A minibinder against Clostridium botulinum orotate phosphoribosyltransferase

An arginine on a strand, just past a pair of loop serines, was the landmark of this site on Clostridium botulinum orotate phosphoribosyltransferase, an enzyme of pyrimidine biosynthesis. The design set against it was a helical minibinder of 93 residues. All structures and outcomes here were in silico predictions, and none was measured.

Target sequence: MSNINVIDILKESDALLEGHFLLSSGRHSNRYCQCAKLLQCPQKAEKVISVIAEKLKEVDFNIIVGPAMGGVIVSYELARQTNKPGIFAERKEGVMCIRRGFEIKKGDKVIISEDVVTTGKSSLEVAKVIEEMGGEVVGIACIVDRRAEDIKTNYPIYSACKLEIETYEKDNCELCKKNIPFVKPGSREQK

Starting binder: LSFEEYERAYYLFEMALADFLEVLRLLNETPDEKVSKSFFFLIDEDMEEAFQYIEQTKDIVGPDNPMVRFAEAFLEYLRRRIAEKDRRYRRRQ

Here is the predicted structure of the unmutated complex.
Amino acid sequence: MSNINVIDILKESDALLEGHFLLSSGRHSNRYCQCAKLLQCPQKAEKVISVIAEKLKEVDFNIIVGPAMGGVIVSYELARQTNKPGIFAERKEGVMCIRRGFEIKKGDKVIISEDVVTTGKSSLEVAKVIEEMGGEVVGIACIVDRRAEDIKTNYPIYSACKLEIETYEKDNCELCKKNIPFVKPGSREQK
Amino acid sequence: LSFEEYERAYYLFEMALADFLEVLRLLNETPDEKVSKSFFFLIDEDMEEAFQYIEQTKDIVGPDNPMVRFAEAFLEYLRRRIAEKDRRYRRRQ
């Protein structure tokens, strides 16, 4: 079904926060995205990922690979909905690799699954591993595509939603001018 | 502190340094006329990842460990460099 409002589900699950945020770079933003908050709820994750699965109906692929950690749950649920195998990549001693006896066979057509695509850096790293094993990456599936308009990827992006996040220099921030206080998201004090 | 815990802390610290060095490379090697919204998104992403590695290191070895103190000083240095690049970007808009 294509009537799913992905943004509303992201907000409902606290996976998308709106406000005033201090980033670790010292820059400010008006939104913060934590897809793990969505993915902890399988029923909501199923609804959101179904938007991606619908887009993949016309795509010829036979296996899904999700980089850990963010891509693993997406890989599983997308695999379940598309009736394809879903596996994951992980780092060993800093190097992205496919382990656990998982295989990419020569000629495999692969979808990479991610929770969020910001620049595509991690997806391209996984794509290189897949291609070295003889697979062909045919696309990247993600819950949130938050790329800036000037980002180009070598692969199609199939997303549940496109999210625009405004960011600001710390000394020229629209939210500071409105006296809206900021919070630092992703802090370890919530753990 | 076990040897295994110290080795894990050192590994996390090295991961933070790798992110820092990539940020420093981007800052040093990207001419101002090539700076874009995506440049800052990449910087923001790398800095957040490094911050999480530093916090995990700190959980293991404590806030006064030299690895943590060095990493936090480096993070603050990079924040200053990012702000300088960001001001130049804003002026060109």

That arginine, the target's Arg27, formed salt bridges with the binder's Asp44 and Asp86. The binder's second helix ran from the target's Asp150 loop, past Thr118, to Ser24 and Ser25, while its third helix reached from those serines to the target's Glu169 and Asp171. Each trial made a mutation in the template, meaning the best design up to that point, and was judged against it.

The first trial evaluated K37S, and the result was a looser predicted binder than the template. Lys37, early in the binder's second helix, had rested against the target's Ala148. Serine gave up that contact and hydrogen-bonded to the target's Asp150 instead. The new bond apparently did not make up for losing a long, positive side chain beside an acidic loop, and Lys37 was kept.

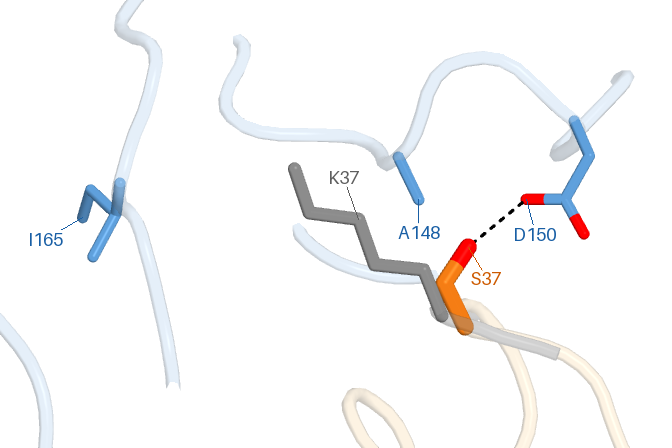
K37S with the target's Ala148, Asp150 and Ile165, showing the old side chain in gray, the new one in orange and target residues in blue. Throughout, dashed lines are the polar contacts of just the one model drawn; the text follows the consensus of the predictions, so the two can differ.

Upon E48R, the complex was predicted to form less readily. Glu48, in the second helix, had lain against the target's Ser24 and hydrogen-bonded to it. Arginine only grazed that serine, and the binder's Phe51 lost contact with the target's Lys184. A carboxylate can accept a bond from a serine hydroxyl and suits a nearby lysine, so the charge reversal was probably unfavorable in both respects. Glu48 stayed.

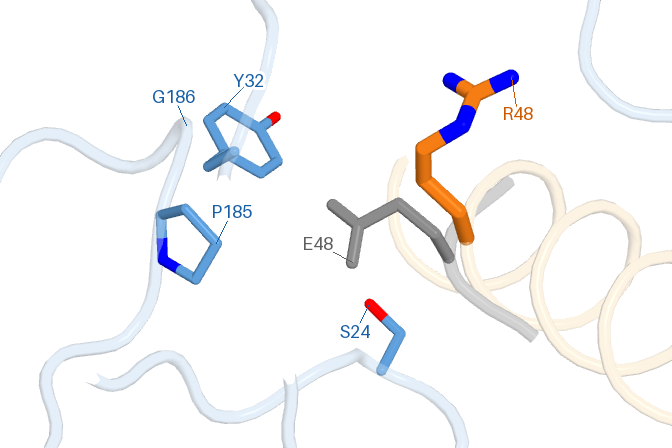
E48R with the target's Ser24, Tyr32, Pro185 and Gly186.

E45D, compared with the template, was predicted to preserve affinity. Glu45 sat midway along the second helix against the target's Thr118, and aspartate made the same contact. Shortening the side chain while keeping its charge seemed to matter little, and with no gain the mutation was not carried forward.

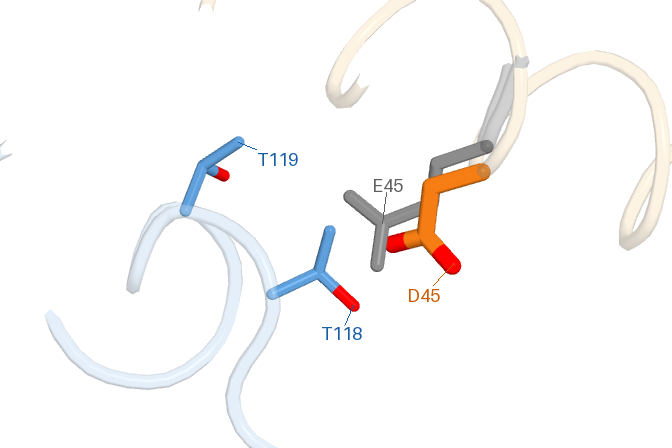
E45D with the target's Thr118 and Thr119.

Next came D44Y, which gave a far looser binder in the prediction. Asp44, in the second helix, had touched the target's Leu23, hydrogen-bonded to Ser25 and paired with Arg27. With tyrosine, the binder could not be placed on the target with any confidence, so no new contacts could be described. A large neutral ring cannot form the salt bridge and probably did not fit where the small carboxylate had. Asp44 was retained.

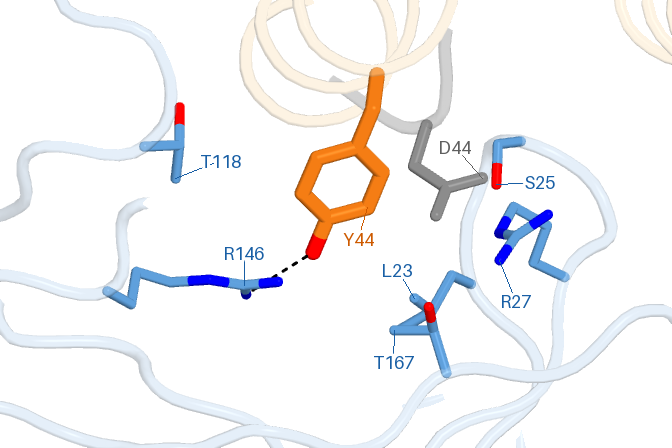
D44Y with the target's Leu23, Ser25, Arg27, Thr118, Arg146 and Thr167.

With S38Y, the modelled complex formed far less readily. Ser38, near the start of the second helix, had hydrogen-bonded to the target's Asp150 and touched Ile151. Tyrosine still met Ile151 and reached Thr119, but the hydrogen bond was gone. The binder's Ser36 also lost its bond to Asp150, and its Phe41 parted from the target's Thr167. The ring probably pushed this end of the helix out of position, and the template was unchanged.

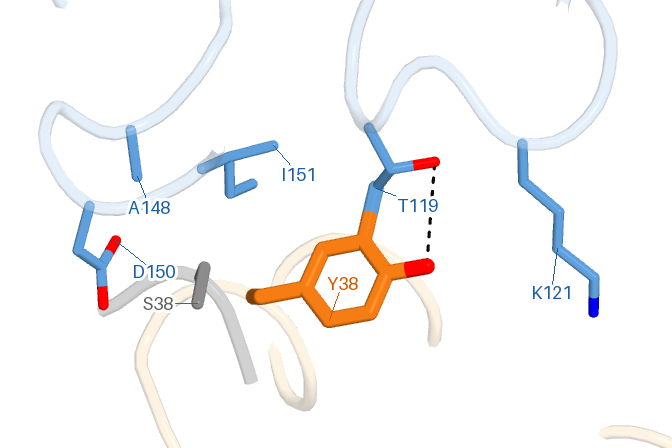
S38Y with the target's Thr119, Lys121, Ala148, Asp150 and Ile151.

E45F was predicted to reduce affinity relative to the template. Phenylalanine lay against the target's Thr118, as glutamate had, but contacts shifted along the second helix. The binder's Phe41 exchanged the target's Thr167 for Arg147, and Glu48 gained a hydrogen bond to the Ser24 backbone. The binder's Ser36 and Lys37 lost Asp150 and Ala148, respectively. Since aspartate had been tolerated here, the ring's bulk or lack of charge seemed the likely cause. Glu45 remained.

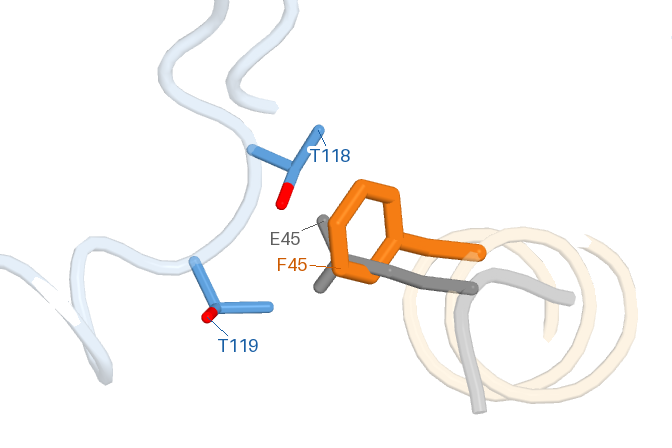
E45F with the target's Thr118 and Thr119.

The following trial evaluated S38N, and this binder was computed to be looser than the template. Like tyrosine, asparagine touched the target's Thr119 and Ile151 but made no hydrogen bond to Asp150, and the bond from the binder's Ser36 again disappeared. An amide can donate hydrogen bonds, so the trouble was probably size and geometry, with even this modest enlargement spoiling the fit. Ser38 was kept.

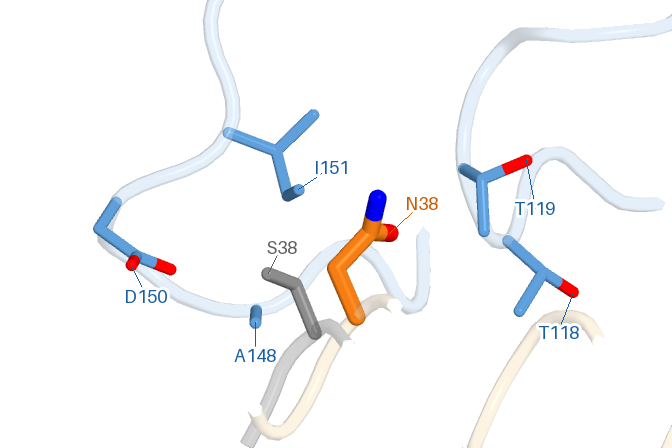
S38N with the target's Thr118, Thr119, Ala148, Asp150 and Ile151.

Upon F51R, the complex was expected to form less readily. Phe51, late in the second helix, had rested against the target's Ser24 and Lys184. Arginine kept the Ser24 contact and hydrogen-bonded to that serine and to the Gly186 backbone, while the binder's Lys37 gained a salt bridge to the target's Glu149. The Lys184 contact was lost, however. A neutral ring may suit the lysine's hydrocarbon stem better than another positive charge does, and the added polar bonds did not compensate. Phe51 stayed.

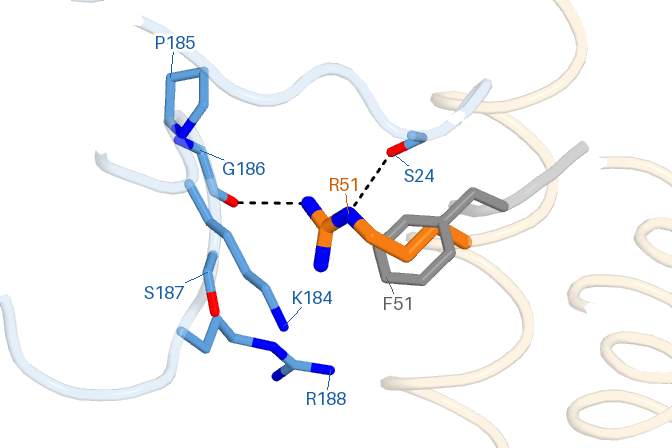
F51R with the target's Ser24, Lys184, Pro185, Gly186, Ser187 and Arg188.

R87Y was predicted to leave affinity about where the template had it. Arg87, in the third helix, had lain against the target's Glu169 and formed a salt bridge with Asp171. Tyrosine merely brushed Glu169, and the binder's distant Ser36 lost its bond to Asp150. Neither loss seemed costly, perhaps because water competes well for such polar groups at the edge of an interface. The mutation was not adopted.

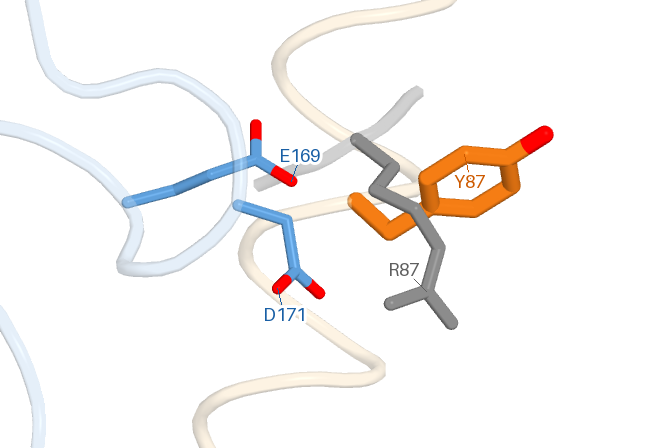
R87Y with the target's Glu169 and Asp171.

When F41D was evaluated, the predicted binder was about as tight as the template. Phe41, in the second helix, had spanned the target's Thr118, Ala148 and Thr167. Aspartate kept only Thr118 of these but formed a salt bridge with Arg146, a charge that the binder's Lys37 now also approached. The new ion pair may have roughly offset the lost packing and that repulsion. Phe41 remained in the template.

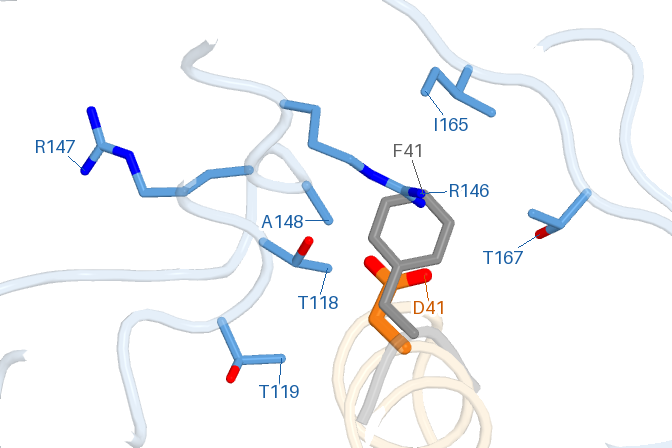
F41D with the target's Thr118, Thr119, Arg146, Arg147, Ala148, Ile165 and Thr167.

Upon S36K, the complex was predicted to form more readily. Ser36, in the loop leading into the second helix, had hydrogen-bonded to the target's Asp150, and lysine lay against that residue instead. Alongside it, the binder's Lys37 gained a salt bridge to the target's Glu149, and the Ser38 backbone gained a hydrogen bond to Asp150. The extra positive charge plausibly helped seat the start of the helix on this acidic loop, although Lys36 formed no salt bridge itself. The S36K design became the template.

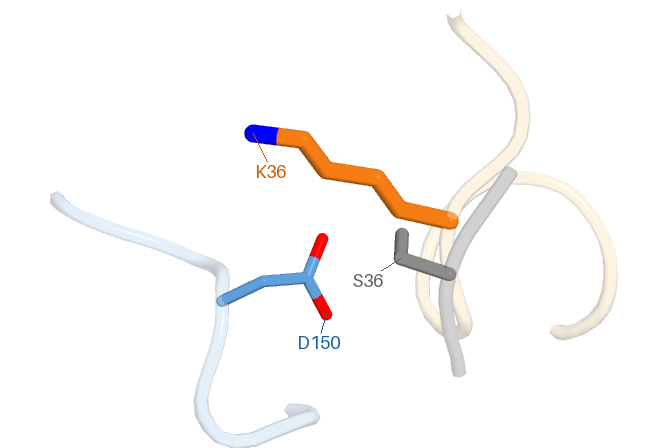
S36K with the target's Asp150.

I82T, compared with this template, was predicted to reduce affinity. Ile82, in the third helix, had fitted against the target's Ser25 and Arg27. Threonine, also branched but smaller and more polar, scarcely reached either. The binder's Leu42 gained contact with the target's Lys121, which apparently did not replace the lost hydrophobic cover beside Arg27. Ile82 was kept.

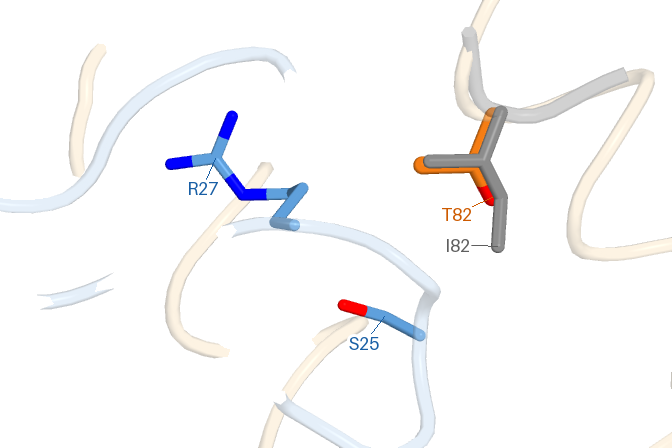
I82T with the target's Ser25 and Arg27.

The next mutation evaluated was S38E, and the modelled binder was far looser than the template. Glutamate kept the contact with the target's Ile151 but lost both the side-chain and backbone hydrogen bonds to Asp150, and the binder's Lys36 came away from that residue too. New contacts elsewhere, from the binder's Tyr11 to the target's Glu93 and from the Arg87 backbone to Glu169, did not rescue it. As with tyrosine and asparagine, a larger side chain seemed to disrupt the fit, here probably compounded by repulsion from Asp150. Ser38 stayed.

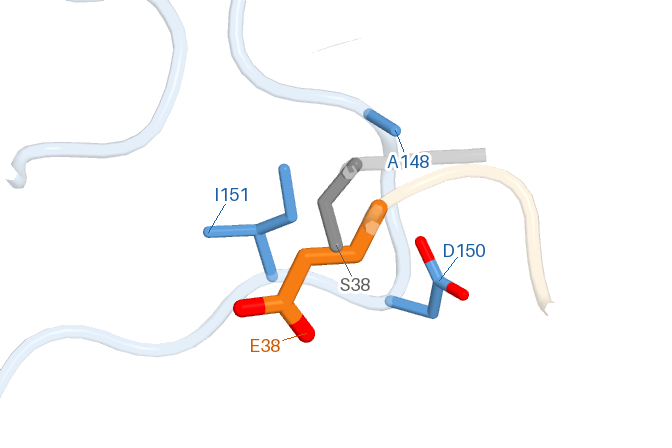
S38E with the target's Ala148, Asp150 and Ile151.

With R79L, the computed complex formed less readily. In the template, Arg79 of the third helix hydrogen-bonded to the backbone of the target's Ser24 and lay across Ser25 and Gly26. Leucine kept only Ser25, and a salt bridge between the binder's Glu48 and the target's Lys184 was lost. Leucine apparently gave up contacts without supplying any in return, and it was not carried forward.

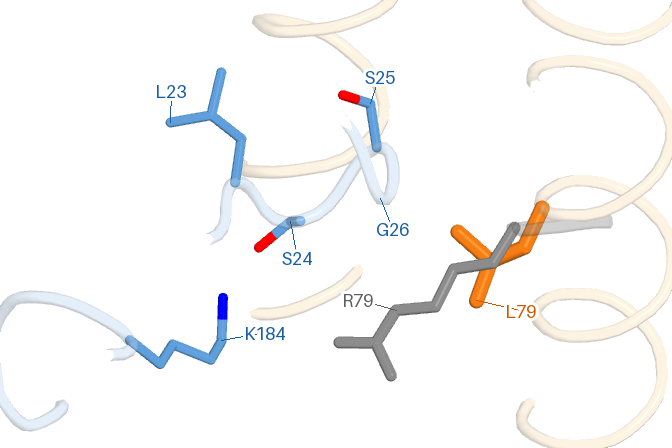
R79L with the target's Leu23, Ser24, Ser25, Gly26 and Lys184.

R79I, set against the same template, was predicted to enhance affinity. Isoleucine also lacked arginine's bond to the target's Ser24, but it held both Ser25 and Gly26 and reached Lys170. The binder's Ala83 also met Lys170, and Asp44 settled against Arg27. In exchange, the binder's Glu48 lay less closely on Ser24, its Asp59 lost a salt bridge to the target's Arg188, and its Arg90 left Asn172 and approached the like charge of Arg27. Given the leucine result, hydrophobicity alone could not explain the gain, and isoleucine's branching near the backbone probably fitted this surface better. R79I was carried forward.

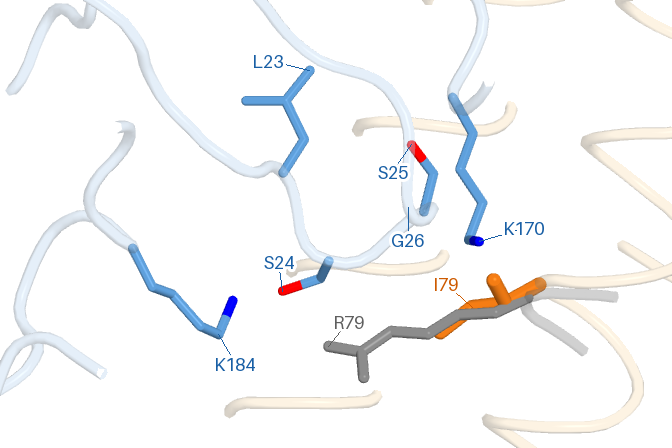
R79I with the target's Leu23, Ser24, Ser25, Gly26, Lys170 and Lys184.

The best design overall was S36K/R79I. It was predicted to bind far better than the starting design, with a confidently modelled interface.

Final binder: LSFEEYERAYYLFEMALADFLEVLRLLNETPDEKVKKSFFFLIDEDMEEAFQYIEQTKDIVGPDNPMVRFAEAFLEYLIRRIAEKDRRYRRRQ

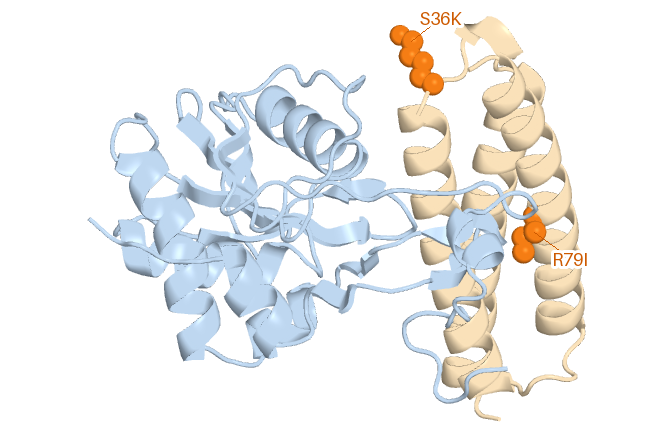
The whole final complex, with the target in pale blue, the binder in pale orange and the side chains that differ from the start, Lys36 and Ile79, as orange spheres.

Taken together, the predictions favored a binder that gripped two parts of the target. Around the target's Ser24 to Arg27, they favored a small acid at binder position 44, glutamate at 48, an aromatic ring at 51, and isoleucine at 79 and 82. The binder's Asp86 also paired with Arg27 but was never varied. At the target's acidic Glu149 and Asp150, they favored lysines at binder positions 36 and 37 and a small hydrogen-bonding serine at 38. There was more latitude at binder positions 41 (phenylalanine or aspartate), 45 (either acid) and 87 (arginine or tyrosine). The changes to avoid were a ring at 44 or 45, a side chain larger than serine at 38, arginine at 48 or 51, and replacements that shed packing, such as serine at 37, leucine at 79 or threonine at 82.